The target was a cupin domain-containing protein from Aquificota.

Target sequence (residues cited without a prefix): MIIKPDITKFSDEKVLTELIISVNEFRLVHFYLKTGQKVNLHASKSHVLTTVLVGKGKFFIDNEENFEILNTGQSIYYKPQQPHGFEALEDMIVQAIISPNPQQKLSL

Starting antibody Fv (heavy chain H: and light chain L:, each numbered sequentially): VH: QVQLVQSGAEVKKPGSSVKVSCKASGGTISNYNINWVRQAPGQGLEWMGGIMVKYGIKNYAQKFQGRVTITADKSTSTAYMELSSLRSEDTAVYYCARNGDDDDPVSHYLAVWGQGTTVTVSS VL: QSVLTQPPSASGTPGQRVTISCSGSSSNIELNDVNWYQQLPGTAPKLLIYDNNERPSGVPDRFSGSKSGTSASLAISGLQSEDEADYYCAAYDEFGGTHVFGGGIKLTVL

The two are predicted to dock like this:
Amino acid sequence: MIIKPDITKFSDEKVLTELIISVNEFRLVHFYLKTGQKVNLHASKSHVLTTVLVGKGKFFIDNEENFEILNTGQSIYYKPQQPHGFEALEDMIVQAIISPNPQQKLSL
Amino acid sequence: QVQLVQSGAEVKKPGSSVKVSCKASGGTISNYNINWVRQAPGQGLEWMGGIMVKYGIKNYAQKFQGRVTITADKSTSTAYMELSSLRSEDTAVYYCARNGDDDDPVSHYLAVWGQGTTVTVSS
Amino acid sequence: QSVLTQPPSASGTPGQRVTISCSGSSSNIELNDVNWYQQLPGTAPKLLIYDNNERPSGVPDRFSGSKSGTSASLAISGLQSEDEADYYCAAYDEFGGTHVFGGGIKLTVL
């Protein structure tokens, strides 16, 4: 399966999400953020690895005052229960890998 | 078993503010989310906002952004919701609710509900 | 202006099976678990189903939930007169940090 971002999915109204892979072991999600759009601070029970596929953004660590600026091709890892979020500084596509899948169903 | 006990009914004038309390009895709120859901007469449930008490993270529905403030006091096991610039359409029953999973502060189901607080906004 | 769409009403007779639907999006239903709340007249909502298909203690097994893609369903088998209530689906928008509710469905038992 080849995974490519779809630049036509941006919305002026809100951050858009696309579920790409969902298995018990992980899920893979694409986020589409126009400049200035934000995924608010939240925490997951799972490990979260985010990668900037296109663009540039602020990636929050524990709070909005503590962040790293990531460019295309850079990744940041968030531990279980670590508050995180991100804000687009340019039109940005983010890939998140979330493991294990927090929406876990019966074993396959 | 935890119970959520809310403050009493309020009658308010347009342009004023209301602050509703939600006290946990038989448990704490420190590791839980407290959410506020309102219901206007004859209408459905509408989420207003919530607080992840462990992390101090607050999120609000866009409709209420700028008018609602949600806080928590861990020492008294009490959450608060303040709604400002009240209008007649804010007349509703206001519920607080706690998530139900002791081991997962990010769980999202609302297992424990307060009894509701009626707020009437009239001139 | 509910983010989750439910029919406004449903009805059935005692003993029937009724299915109540809920439609959403990838950011809420597809990515996250769906919960169901029952509200009897004049009372606070009560958790009926959590995590798509789990029942809290005290909820009879004639209530069941399911999810497929961006849609969820609540089924009530062996319908009883006390099941007459409003039913709300709910999901969490994980990445917005927000809860969304359906508009509610009034179930009438004839």

All structures and binding effects described here were computed rather than measured.

## Round 1: L:G96D

L:G96, in CDR-L3, hydrogen-bonded to N40 through its backbone. There was reason to expect that L:G96D made binding neither stronger nor weaker. The aspartate lost that bond and only grazed N40, suggesting that the bond was dispensable. The starting design remained the parent sequence.

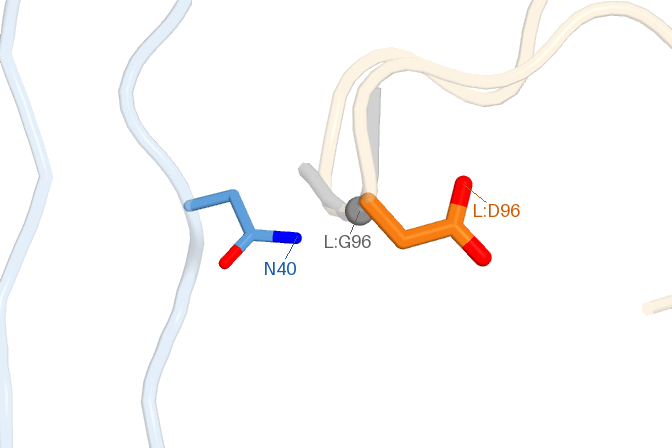
L:G96D beside N40, with the old side chain in gray, the new one in orange and target residues in blue. In every panel, a dashed line is a polar contact in that particular model; the text goes by what most predictions agree on, which may be fewer bonds.

## Round 2: H:N59I

H:N59, in CDR-H2, lightly touched N40 and L41. Predicted affinity after H:N59I was greatly reduced, and the substitution was discarded. The complex could not be modelled reliably, so no contacts explained the loss, although a branched hydrocarbon may have suited this partly polar site poorly.

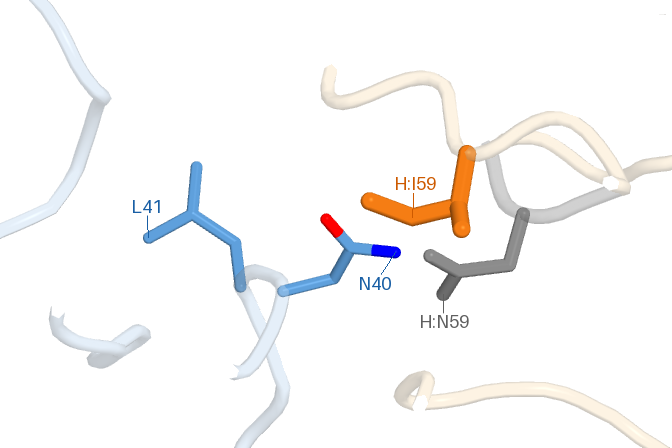
H:N59I beside target residues N40 and L41.

## Round 3: L:F95Y

L:F95, in CDR-L3, rested against F31, V39 and H42. Against the target, the L:F95Y form was predicted to perform better than the parent sequence, which it replaced. Tyrosine kept those contacts, reached T17, hydrogen-bonded to R27 and formed a backbone-to-backbone bond with N40. Its hydroxyl probably supplied a polar partner for R27 while preserving the fit of the ring.

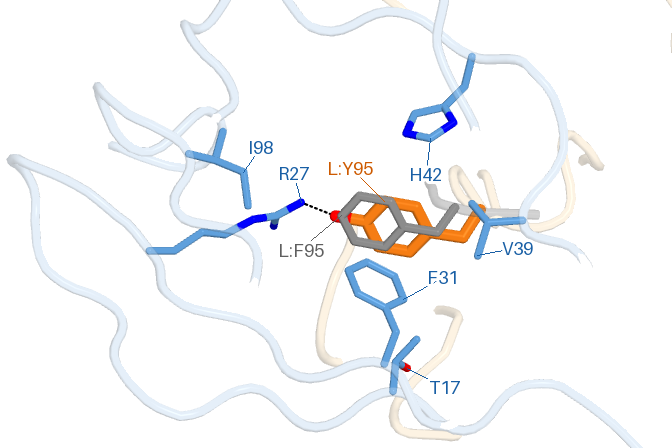
L:F95Y among target residues T17, R27, F31, V39, H42 and I98.

## Round 4: H:I57R/L:E30D

H:I57, in CDR-H2, lay against L41 and P83, and L:E30, in CDR-L1, against L19. Given H:I57R/L:E30D, the antibody was expected to bind far worse, and the pair was dropped. No dependable binding geometry emerged. Placing a charged arginine on a hydrophobic patch was a plausible cause, but neither substitution was tested alone.

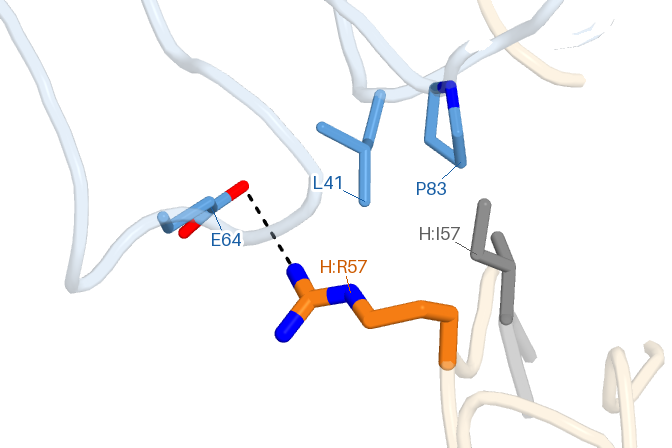
H:I57R with target residues L41, E64 and P83.

## Round 5: L:G96S

The backbone of L:G96 still bonded to N40. In the predictions, L:G96S seemed to leave affinity intact. Serine preserved the bond, while contacts between H:P105 and Q81 and between L:N32 and Q103 lapsed. Glycine appeared inessential here, but it stayed in the parent sequence.

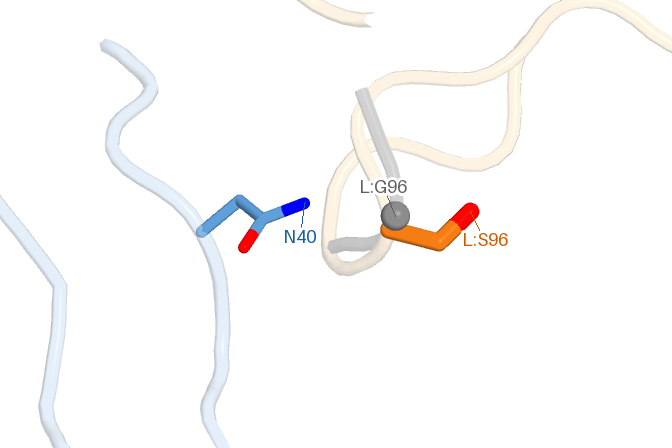
L:G96S beside target residue N40.

## Round 6: L:Y95W

L:Y95 contacted T17, F31, V39 and H42 and bonded to R27 and N40. Due to L:Y95W, the modelled interaction was undermined, and tyrosine was retained. Tryptophan kept only the backbone bond to N40 and lay against K14 and V15 instead, suggesting that the larger ring did not fit the original site.

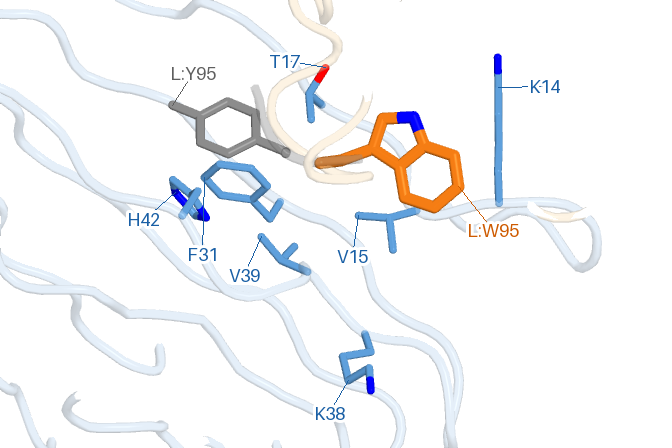
L:Y95W with target residues including K14, V15, F31, V39 and H42.

## Round 7: H:D104E/L:S26Y

In the parent sequence, H:D104 of CDR-H3 only brushed K45, as L:S26 of CDR-L1 did T17. There was reason to expect that H:D104E/L:S26Y made binding weaker, and it was not kept. The glutamate remained marginal to K45, while the tyrosine contacted E18 and L19 and bonded to the L19 backbone. However, the salt bridge between L:E94 and R27 disappeared, a loss that may have outweighed these gains.

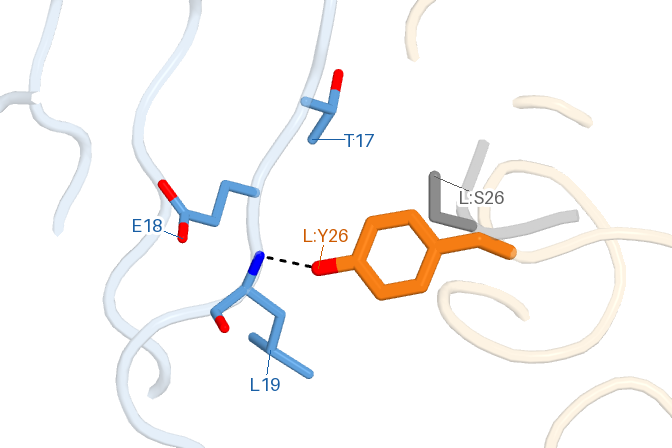
L:S26Y beside target residues T17, E18 and L19.

## Round 8: L:E30D/L:N32V

In CDR-L1, L:E30 leaned on L19, and the backbone of L:N32 bonded to Q103. Computed affinity after L:E30D/L:N32V was essentially unchanged, so the parent sequence stood. Valine scarcely reached Q103, but the aspartate gave up L19 for a backbone bond to Q103. L:D33 also gained contact with Q103 and a bond to the Q104 backbone, so the loop apparently traded contacts of similar value.

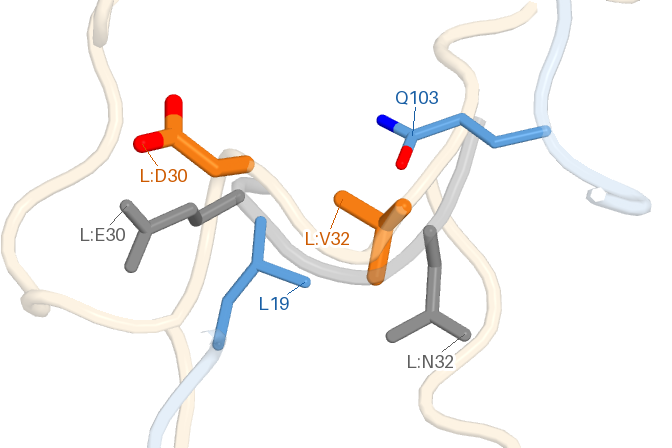
L:E30D/L:N32V with target residues L19 and Q103.

## Round 9: L:S27K

L:S27, in CDR-L1, made glancing contact with T17. The L:S27K form was predicted to perform worse against the target than the parent sequence and was set aside. Lysine found no lasting partner, while H:N59 gained a bond to the L41 backbone. These changes did not explain the decline.

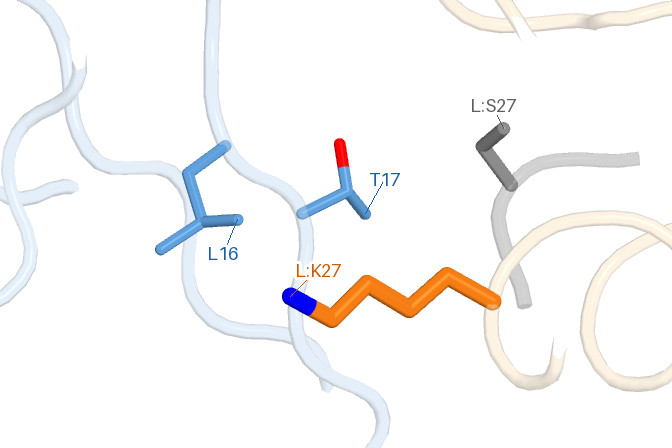
L:S27K near target residues L16 and T17, with the previous binder superimposed on the new pose.

## Round 10: L:L31M/L:D93E

L:L31, in CDR-L1, touched T17 and L19 and bonded through its backbone to R27 and Q103, whereas L:D93, in CDR-L3, had no persistent target contact. Given L:L31M/L:D93E, the antibody was expected to bind better, and both substitutions entered the parent sequence. Methionine retained the contacts of leucine and added E18, while L:E93 remained unengaged. The longer, flexible methionine may have followed the surface more closely, although its contribution was not isolated.

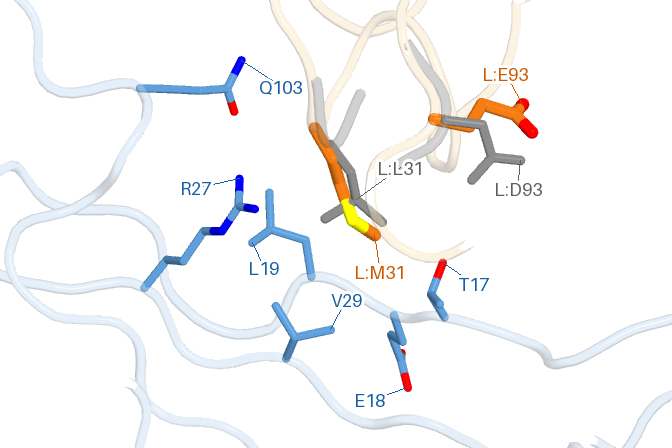
L:L31M/L:D93E with target residues T17, E18, L19, R27, V29 and Q103.

## Round 11: H:V106L

H:V106, in CDR-H3, sat against A43 and K45. H:V106L seemed to enhance predicted affinity and was carried forward. Leucine additionally reached S44 and Q81, probably because its extra length better spanned these target loops. Elsewhere, L:D33 and the framework residue L:K67 gained hydrogen bonds to Q103.

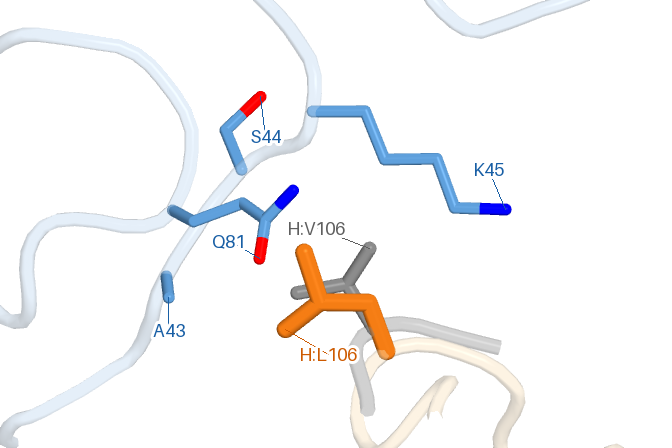
H:V106L among target residues A43, S44, K45 and Q81.

## Round 12: L:Y95V

L:Y95 now lay against F31, V39 and H42, still bonded to R27 and N40. Due to L:Y95V, the computed interaction was severely undermined, and the substitution was rejected. Valine kept the N40 backbone bond but otherwise touched only V15, presumably being too short to replace the ring. L:M31, L:D33 and L:E94 also lost contacts with L19, Q103 and H42, respectively, and new bonds from L:S26 to T17 evidently did not compensate.

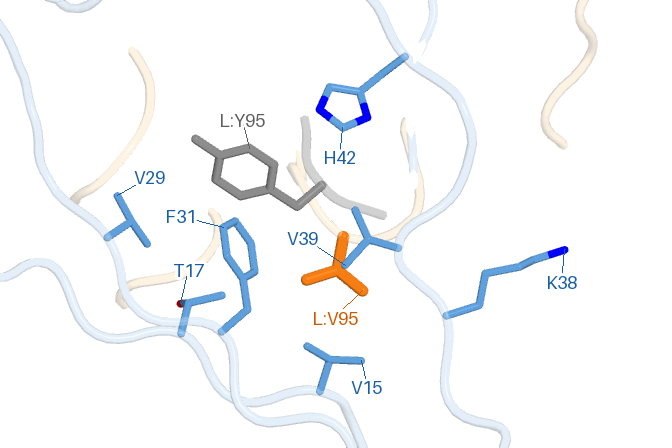
L:Y95V with target residues including V15, T17, F31, V39 and H42.

## Round 13: H:L106S/L:Y95I

H:L106 covered A43, S44, K45 and Q81, while L:Y95 engaged R27, F31, V39, N40 and H42. There was reason to expect that H:L106S/L:Y95I made binding much weaker, and the parent sequence was retained. The antibody shifted on the target. Serine touched A43 and S44 and bonded to the K45 backbone, leaving Q81 to H:P105. Isoleucine kept the N40 bond but lay against V15 and T17. Loss of the ring probably contributed, as with valine, though the two substitutions could not be separated.

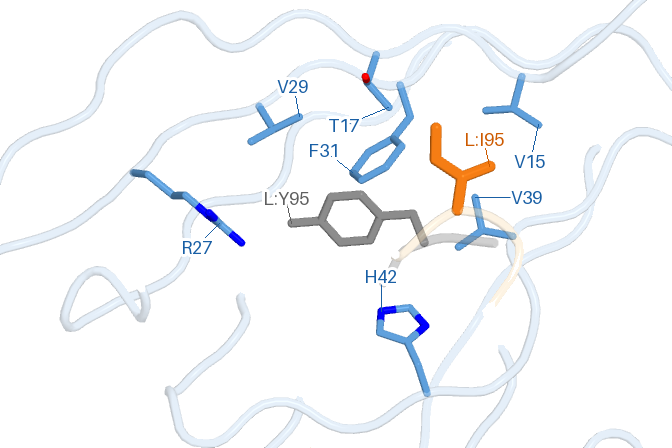
L:Y95I with target residues including V15, T17, R27, F31, V39 and H42.

## Round 14: L:N53S

L:N53, in CDR-L2, had no stable contact with the target. Predicted affinity after L:N53S was about the same, and the substitution was not adopted. Serine likewise found no partner, consistent with a peripheral position.

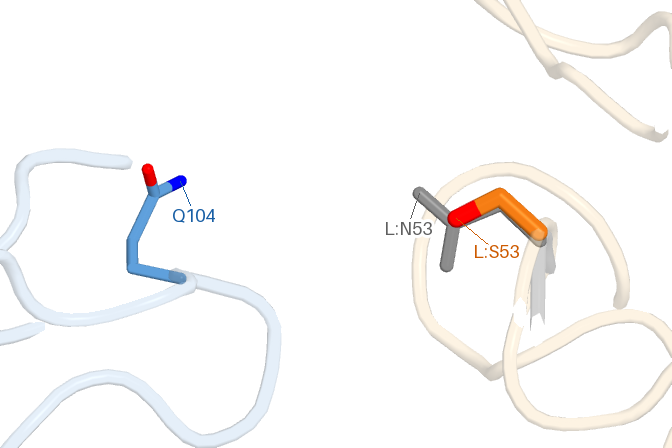
L:N53S with target residue Q104.

## Final design and target preferences

The best design emerged in round 11, carried H:V106L/L:L31M/L:D93E/L:F95Y, and was predicted to bind far better than the starting antibody, with a confidently modelled interface.

Final sequence: VH: QVQLVQSGAEVKKPGSSVKVSCKASGGTISNYNINWVRQAPGQGLEWMGGIMVKYGIKNYAQKFQGRVTITADKSTSTAYMELSSLRSEDTAVYYCARNGDDDDPLSHYLAVWGQGTTVTVSS VL: QSVLTQPPSASGTPGQRVTISCSGSSSNIEMNDVNWYQQLPGTAPKLLIYDNNERPSGVPDRFSGSKSGTSASLAISGLQSEDEADYYCAAYEEYGGTHVFGGGIKLTVL

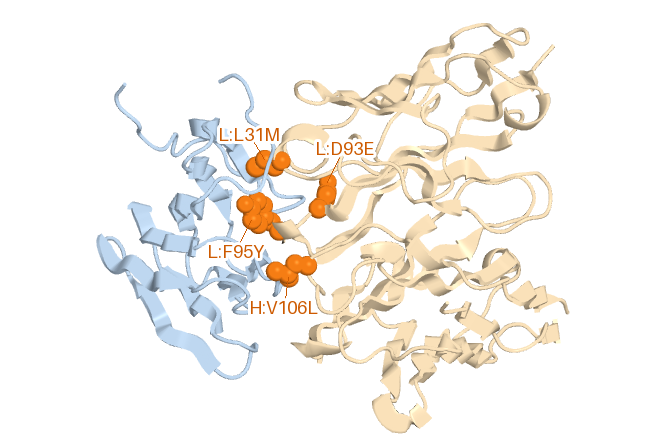
The final complex, with the target in pale blue, the binder in pale orange and substituted side chains as orange spheres.

The predictions favored tyrosine at L:95, with its ring against F31, V39 and H42 and a hydrogen bond to R27, and leucine at H:106, spanning A43 to K45 and Q81. Methionine at L:31, finally resting on L19 and V29, was favored in combination with glutamate at L:93. The best design also retained hydrophobic contact from H:I57 to L41 and P83, a bond from H:Y55 to the Q81 backbone, and acidic side chains at L:94 and H:104 opposite R27 and K45, although none of these was varied alone.

The predictions disfavored tryptophan or valine at L:95, isoleucine at H:59 and lysine at L:27, along with the pairs H:I57R/L:E30D, H:D104E/L:S26Y and H:L106S/L:Y95I. Overall, they favored modest extensions that preserved existing contacts while reaching neighboring target residues.